# A nanobody against a Sistotremastrum DRBM domain-containing protein

The target was a DRBM domain-containing protein from Sistotremastrum, possibly just one domain of it. The site lay across its strands and neighboring loops, mixing hydrophobic and polar side chains.

Target sequence: MPGQTEWQRFQALIRAHQFQTDDYLNKLNELAQQNHINLTWNDTSDGPSHDKLWQSYPTVGGEALGKFLQAAANRQAARGLSAREVYSQIRGL

Starting nanobody: QVQLQESGGGLVQAGGSLRLSCAASGYTFSINIMGWYRQAPGKEREFVAAISGSGSPAYADSVKGRFTISRDNAKNTVYLQMNSLKPEDTAVYYCAAFTVDRGIVKYWGQGTQVTVSS

Here is the predicted structure of the unmutated complex.
């Protein structure tokens, strides 16, 4: 396992842990924290003060994971959709 | 880099329907989000609808239930089916594409006019 990135380590952790809820954002953040994975969320928004679209994607160990970019009507929902995409893709769902 | 070409705009009576299309071209397939914004005269550009590559849609409250966004990833094309059109939907509709390259990068089309007569 020499040369394994934090993202590769995080993928292995995700494959080994079936989440018991659909709160994917909280569960991924917990899993990362417990295993010393540097997981952060990159957020932007656009439009006027109301009816904004929020965009979010994760960074793991300095590796920007733009393929998990998602969008929603608020920040937490955008992060939630991105987290769900990470979980679903890595677990083969 | 990413280029967006809208089509399908026009004049339609209130209560009618219209379908917008936007084709993306360029050297990247990592266009994760495509969508539609609109701008009416004297107003700021506003979000209408967006869809991710995985098919997760988002809508502005003013269009929920009337507009449907969809996406054909093989053609790099996004569609906006607009039903039950109202005069307040009159605007220039802009296609948008969002990618990630040292942060989120946003691309815009030239716009297509939609005019809803009462």
């Amino acid at each position: 396992m020499p040369g394994q990135t934090e993202w590769q380590r995080f993928q292995a952790l995700i494959r080994a842990h079936q989440f018991q809820t659909d709160d994917y954002l909280n569960k991924l953040n917990e899993l990362a924290q417990q295993n010393h994975i540097n997981l952060t969320w990159n957020d932007t928004s656009d439009g006027p003060s109301h009816d904004k679209l929020w965009q979010s994607y994760p960074t793991v160990g300095g590796e920007a994971l733009g393929k998990f970019l998602q969008a929603a009507a608020n920040r937490q929902a955008a992060r939630g959709l991105s987290a769900r995409e990470v979980y679903s893709q890595i677990r083969g769902l | 880099q990413v280029q967006l070409q809208e089509s399908g705009g026009g004049l339609v009576q209130a209560g009618g329907s219209l379908r917008l299309s936007c084709a993306a071209s360029g050297y990247t397939f990592s266009i994760n989000i495509m969508g539609w914004y609109r701008q009416a005269p004297g107003k700021e550009r506003e979000f209408v609808a967006a869809i991710s590559g995985s098919g997760s849609p988002a809508y502005a409250d003013s269009v929920k239930g009337r507009f449907t966004i969809s996406r054909d990833n093989a053609k790099n094309t996004v569609y906006l089916q607009m039903n039950s059109l109202k005069p307040e939907d009159t605007a220039v509709y802009y296609c948008a594409a969002f990618t990630v390259d040292r942060g989120i990068v946003k691309y815009w089309g030239q716009g297509t006019q939609v005019t809803v007569s009462s």

Numbering ran sequentially along each chain, without an antibody scheme. Every structure and binding outcome here was computed, not measured. Each candidate was built on the best design so far, called the template, and replaced residues were always the binder's.

## CDR2 and CDR3 along the strands

The first candidate carried S54F, T99A and G103F. S54 had hydrogen-bonded to target Q70, while T99 grazed target L69 and G103 target Y57. The variant was predicted to bind far worse. It could not be placed reliably, so the cause was uncertain, although phenylalanine could not have kept the serine's bond.

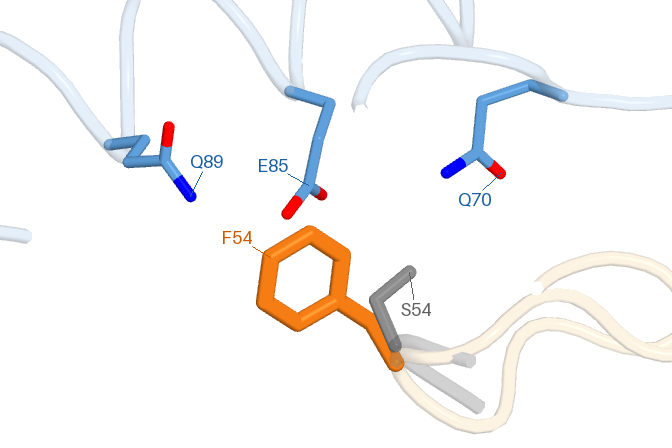
S54F on the template's pose near target Q70 and E85, with the old side chain gray, the new one orange and target residues blue. The close-ups each come from a single predicted structure, whose polar contacts are dashed; the text follows the consensus of the predictions, so the two can differ.

Next came S52K, S56I and K106I. S52 had hydrogen-bonded to target Q70, S56 had brushed target Q70 and R84, and K106 had formed a salt bridge with target D46. Predicted binding was far weaker than the template's. No dependable complex emerged; removing the charge opposite D46 was one plausible cost.

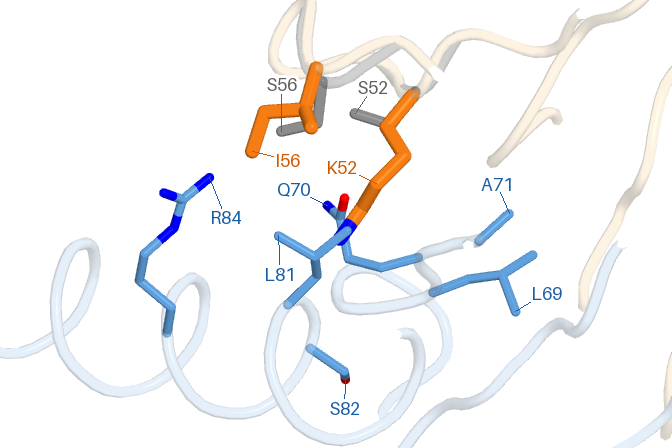
S52K and S56I on the template's pose near target Q70, L81 and R84.

A50Y, A58Y, F98Y and K106R followed. A50 had rested on target L53, A58 had grazed target L53, A71 and A72, F98 had lain against target Q55, and K106 had paired with target D46. The computed outcome was strongly negative. On the target, Y50 met A71, Y58 met L53 and A72 and bonded to the A73 backbone, Y98 added a bond to D46, and R106 kept the bridge. However, binder S52 lost target Q70 and binder I33 lost target A71, suggesting that the added bulk displaced existing contacts.

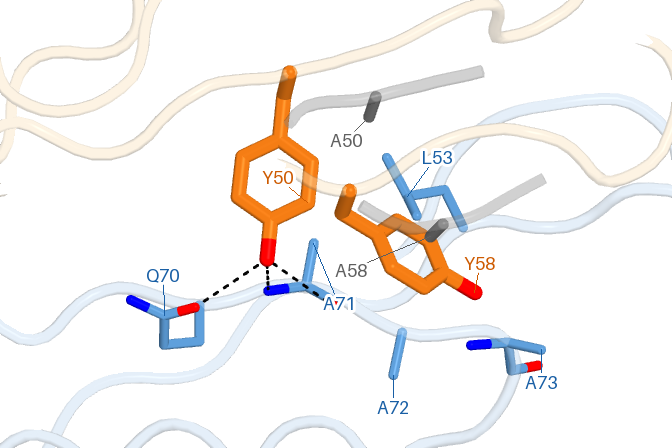
A58Y and A50Y beside target L53, A71, A72 and A73.

Another candidate combined S52I, F98L, V100I and I104F. On the target, S52 had bonded to Q70 and F98 had touched Q55; V100 had covered Y57, G66 and L69, and I104 had covered T44, Q55, Y57 and L69. Modelled binding came out far weaker. The docking was uncertain, hinting that hydrophobicity without the matching shape was insufficient.

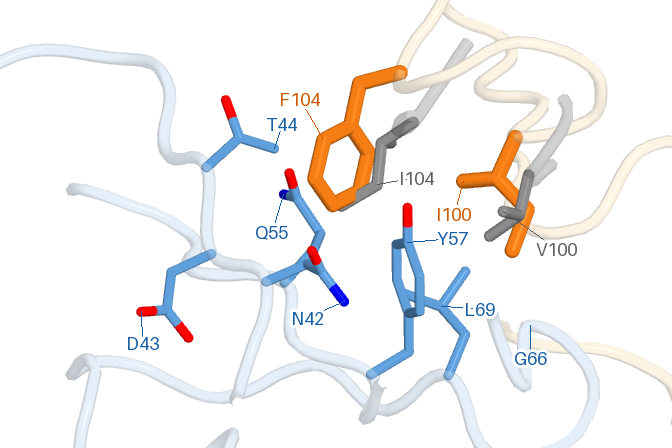
I104F and V100I near target T44, Q55, Y57 and L69.

## The patch around target Y57 and L69, and its borders

N32D, V100N, G103A and I104R were tried together. N32 had bonded to the target's G66 backbone and touched its L69, V100 and I104 had shared target Y57 and L69, and G103 had skimmed that tyrosine. The prediction was a severe impairment. No trustworthy structure resulted; polar groups probably made poor cover for this hydrophobic patch.

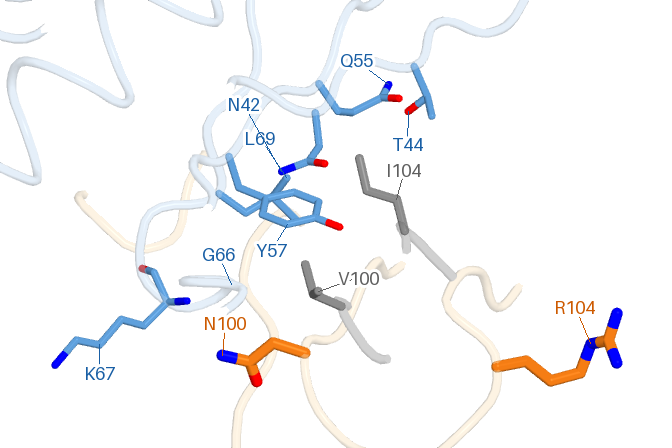
V100N and I104R on the template's pose near target Q55, Y57 and L69.

The next replacements were N32R, S52K, A58I and F98Y. On the target, N32 had engaged G66 and L69, S52 had bonded to Q70, A58 had sat lightly by L53, A71 and A72, and F98 had met Q55. This variant was expected to bind worse. R32 lay along target K67 and L69, K52 traded its hydrogen bond for a salt bridge with target E85, I58 met target L53 and A71, and Y98 stayed on target Q55. Binder I33 lost target A71 and binder A50 lost target L53, perhaps displaced by the larger I58.

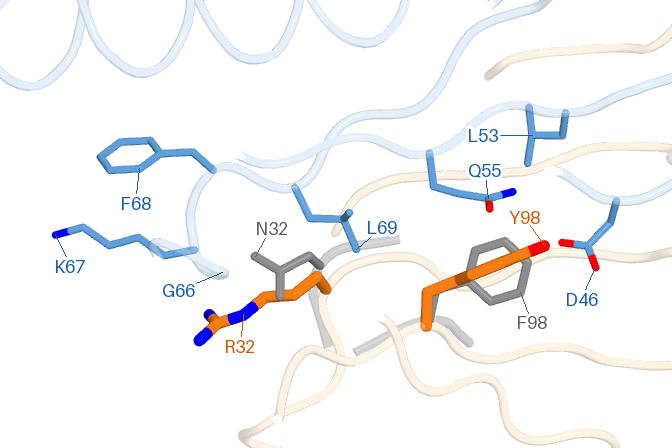
N32R and F98Y near target Q55, K67 and L69.

I33V, S56N and I104L came next. I33 had touched target L69, Q70 and A71, S56 had only brushed target Q70 and R84, and I104 had spanned target T44, Q55, Y57 and L69. Predicted binding was stronger, and this candidate became the template. V33 kept target L69 and A71, and L104 kept its predecessor's partners except Y57. N56 hydrogen-bonded to target Q70 and R84 and leaned on target L81. Its longer amide plausibly reached partners that serine could not, though no replacement was isolated.

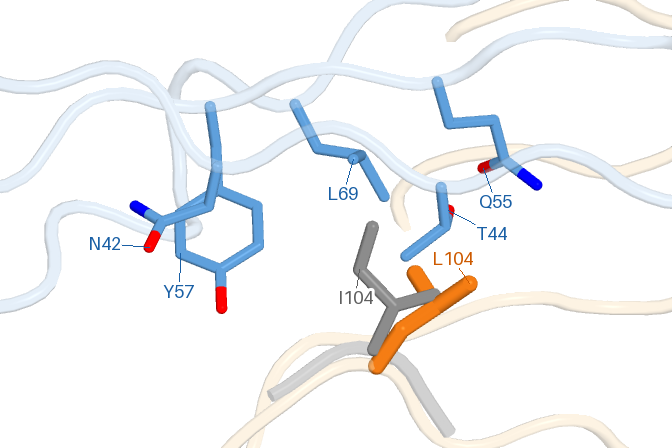
I104L among target T44, Q55, Y57 and L69.

The new template received N32G, S52R, G103L and L104R. On the target, N32 had held G66 and L69, S52 had bonded to Q70, G103 had grazed Y57, and L104 had covered T44, Q55 and L69. The computed effect on binding was strongly negative. The complex was unresolved, but arginine at 104 again put a charge where an aliphatic group had fitted.

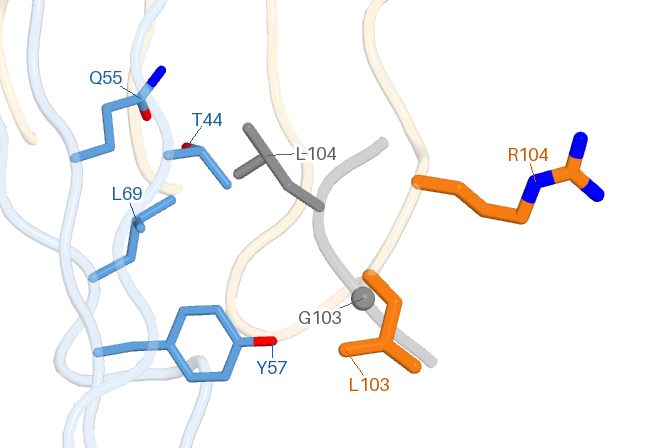
L104R and G103L on the template's pose near target Q55, Y57 and L69.

## CDR2 beside the target helix

One candidate carried S52P, N56T, Y59K and V100N. S52 had bonded to target Q70, N56 had engaged target Q70, L81 and R84, Y59 had no lasting partner, and V100 had covered target Y57, G66 and L69. Predicted binding came out far below the template's. No reliable arrangement was found; proline lacked serine's hydroxyl, and threonine may have been too short to replace asparagine.

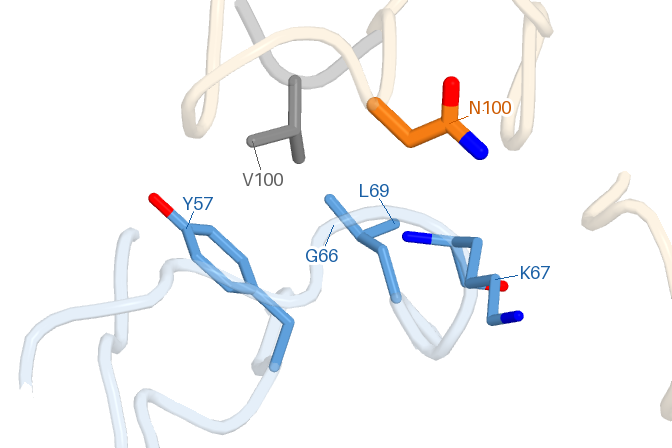
V100N near target Y57, G66 and L69.

S54N, N56E and V100W followed. In this template S54 had bonded to target Q70 and E85, N56 to target Q70 and R84, and V100 had lain on target Y57, G66 and L69. Modelling indicated an impairment. N54 kept target E85, and E56 stayed on target L81 and formed a salt bridge with R84, but neither bonded to Q70. W100 met target G66 and K67, leaving Y57 and L69, and binder L104 lost target Q55. The new bridge and added backbone bonds elsewhere apparently did not repay these losses.

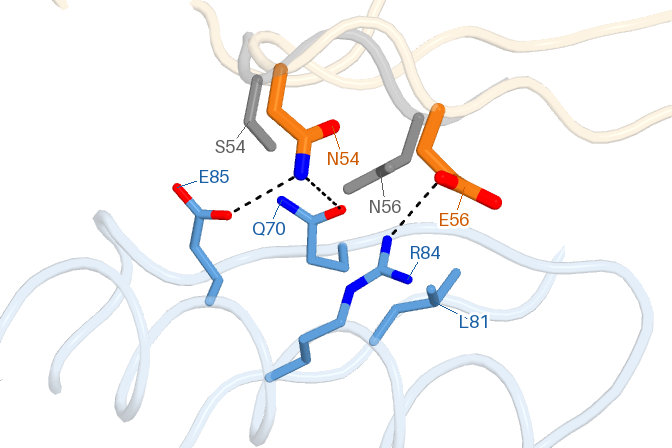
N56E and S54N beside target Q70, L81, R84 and E85.

## CDR1 and the central strand contacts

N32R, G53K and F98Y were combined. N32 had engaged target G66 and L69, G53 had no steady partner, and F98 had rested on target L53 and Q55. The variant was predicted to bind far worse. R32 lay against target K67 and L69, K53 found no partner, and Y98 kept its packing while bonding to target D46. These contacts did not explain so large a drop.

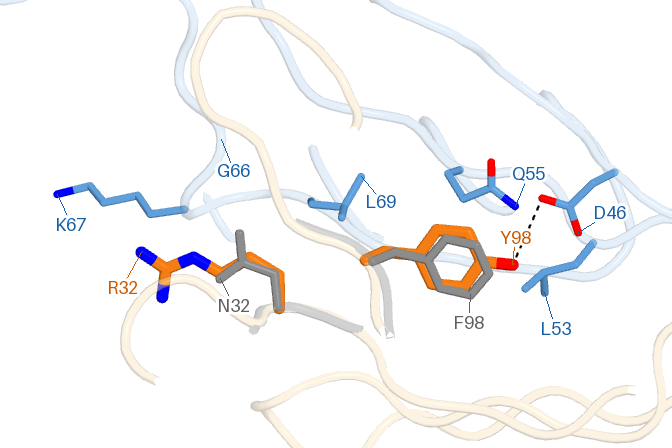
F98Y and N32R near target D46, L53, Q55, K67 and L69.

Next were N32V, Y59Q, F98G and L104E. N32 had bonded to target G66, Y59 had been free of the target, F98 had covered target L53 and Q55, and L104 target T44, Q55 and L69. Expected binding was much weaker than the template's. Placement was unreliable; deleting the ring and adding a charge probably undermined packing on the strands.

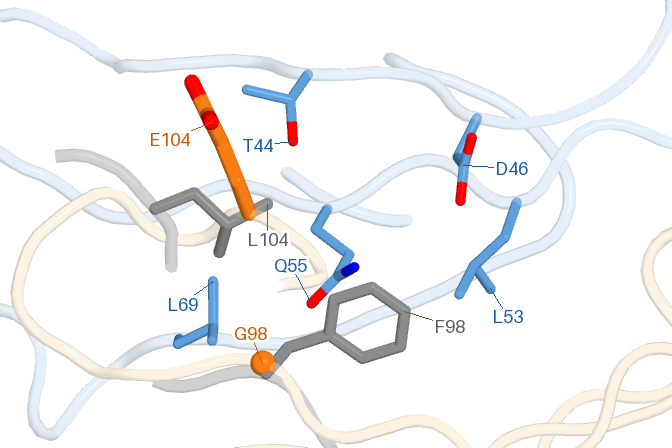
L104E and F98G on the template's pose near target L53, Q55 and L69.

Another set comprised N32S, A50E, S54N and L104F. On the target, N32 had met G66 and L69, A50 had touched L53, S54 had bonded to Q70 and E85, and L104 had covered T44, Q55 and L69. The computed outcome was sharply negative. No clear binding mode appeared; a carboxylate against target L53 was one possible liability.

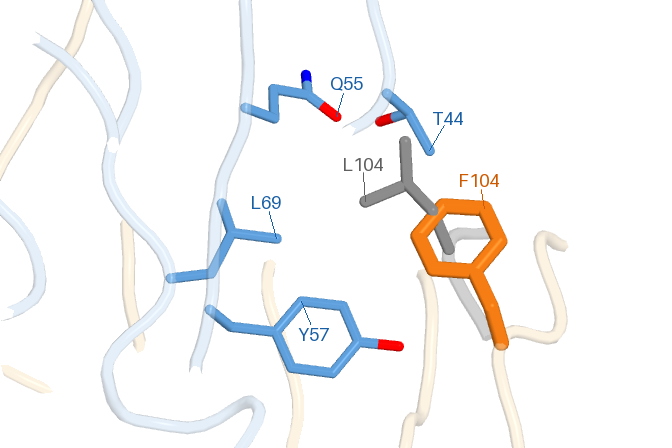
L104F near target T44, Q55, Y57 and L69.

N32S returned with S54A and A58W. N32 had bonded to target G66, S54 to target Q70 and E85, and A58 had rested on target A72. Modelled binding came out far weaker. The geometry was uncertain, but alanine lacked the bonding hydroxyl, and tryptophan may have crowded the target's backbone.

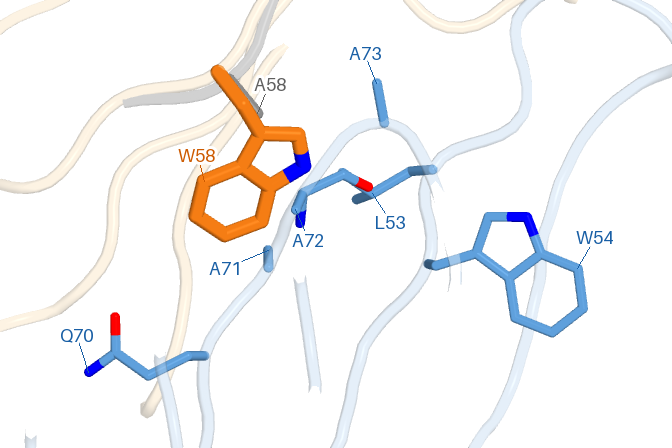
A58W on the template's pose near target L53, A71, A72 and A73.

## CDR1 and CDR3 around target L69

N32D, V100I and G103W were tried next. N32 had engaged target G66 and L69, V100 had covered those and Y57, and G103 had skimmed target Y57. A large impairment was predicted. D32 kept target L69 but lost the backbone bond, I100 lost target L69, and W103 still only grazed target Y57. The extra bulk seemed to buy no useful packing.

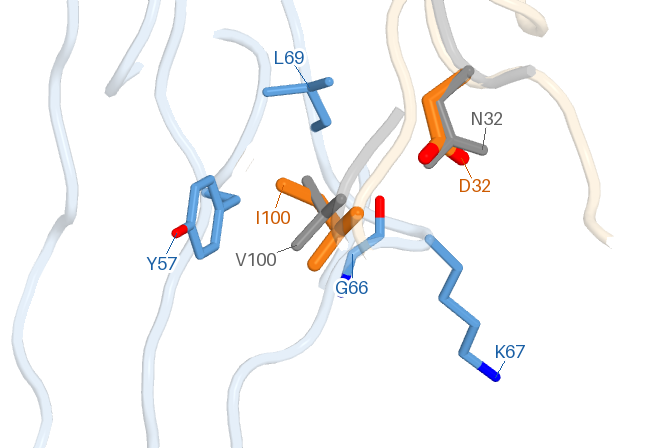
V100I and N32D near target Y57, G66 and L69.

F98V, V100I and L104N altered CDR3 alone. On the target, F98 had covered L53 and Q55, V100 had met Y57, G66 and L69, and L104 had met T44, Q55 and L69. The variant was expected to bind far worse. It had no credible placement, plausibly because the loop's hydrophobic face was both reshaped and made more polar.

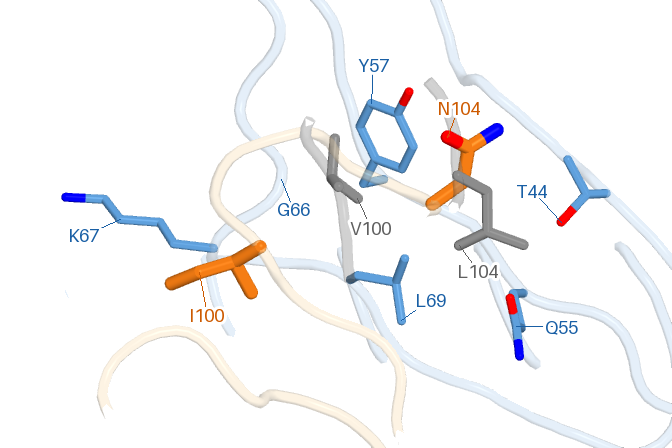
L104N and V100I near target Q55, Y57 and L69.

N32G, V33R and A50T followed. N32 had bonded to target G66, V33 had sat against target L69 and A71, and A50 against target L53. Predicted binding fell far short of the template's. The complex was poorly defined; arginine probably fitted badly in valine's small nonpolar space.

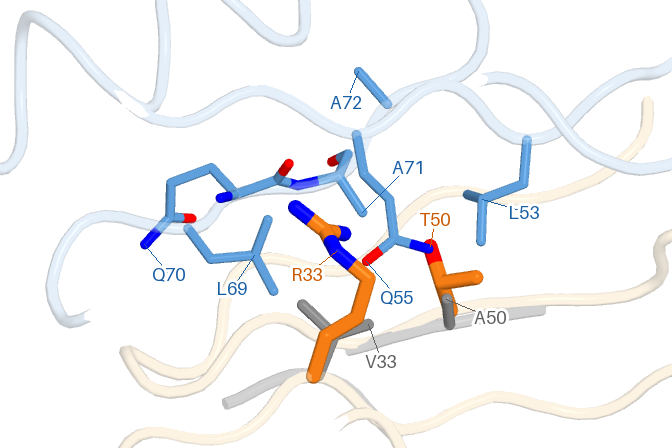
V33R and A50T on the template's pose near target L53, L69 and A71.

Another candidate carried F29D, N32R, T99L and K106R. F29 and T99 had no lasting partners in this template, N32 had engaged target G66 and L69, and K106 had paired with target D46. The computed outcome was positive, and this became the template. D29 stayed clear of the target, R32 lay along target K67 and L69, L99 grazed target L69, and R106 kept the salt bridge, while binder E46 lost target P48. The contacts did not clearly explain the gain, and both arginine replacements had also appeared in weaker candidates.

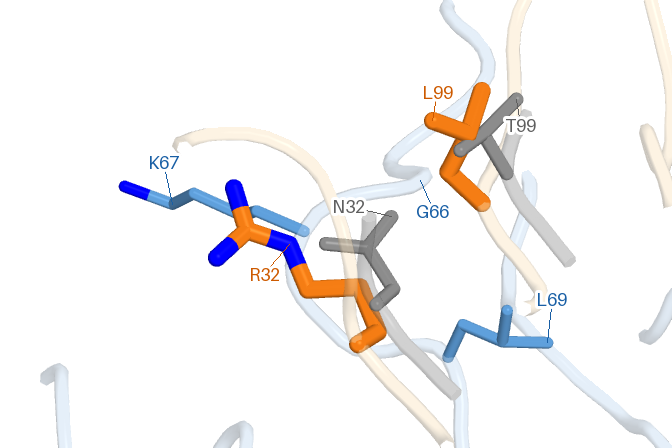
N32R and T99L near target G66, K67 and L69.

## CDR2 facing target Q70 and E85

That template received S52Y, S54T and Y59M. S52 had bonded to target Q70, S54 to target E85, and Y59 had no steady partner. Predicted binding came out far weaker. Y52 lay against target Q70, A71 and L81, T54 only brushed target Q70 and E85, M59 made no lasting contact, and binder A58 lost target A72. Added packing apparently could not replace the serines' hydrogen bonds.

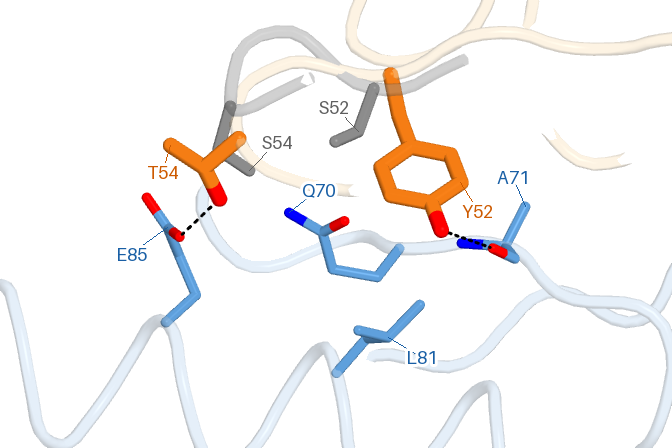
S52Y and S54T beside target Q70, A71, L81 and E85.

## What the target favored

The best design carried I33V, S56N and I104L, followed by F29D, N32R, T99L and K106R. It was predicted to bind far better than the start, with a confidently modelled interface.

Final nanobody: QVQLQESGGGLVQAGGSLRLSCAASGYTDSIRVMGWYRQAPGKEREFVAAISGSGNPAYADSVKGRFTISRDNAKNTVYLQMNSLKPEDTAVYYCAAFLVDRGLVRYWGQGTQVTVSS

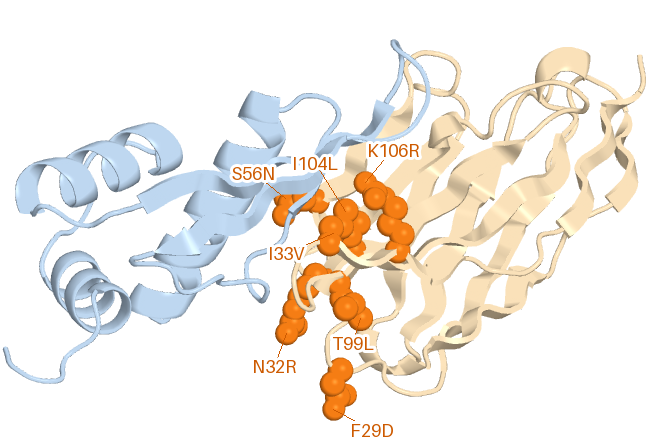
The final complex, with the target pale blue, the binder pale orange and side chains differing from the start as orange spheres.

Because replacements always came in groups, these preferences were inferences. The predictions favored a closely fitted hydrophobic center: binder V33, V100 and L104 around target L69, with V100 also on target Y57, and binder F98 over target L53 and Q55. Small alanines suited binder positions 50 and 58, against target L53 and A72, and framework F47 added cover on target L53.

At the edges, they favored small, neutral hydrogen-bonding side chains: binder S52 for target Q70, S54 for target E85, and N56 for target R84 beside L81. Target D46 was served by binder Y37 and a positive charge at 106. Binder position 32 accommodated asparagine or, in some combinations, arginine beside target L69.

The predictions disfavored sets that put charged or polar groups in the hydrophobic center, enlarged binder positions 50, 58, 100 or 103, placed an aromatic ring at 104, or replaced F98, S52 or S54. New salt bridges and larger side chains generally failed to compensate when existing packing and hydrogen bonds were lost.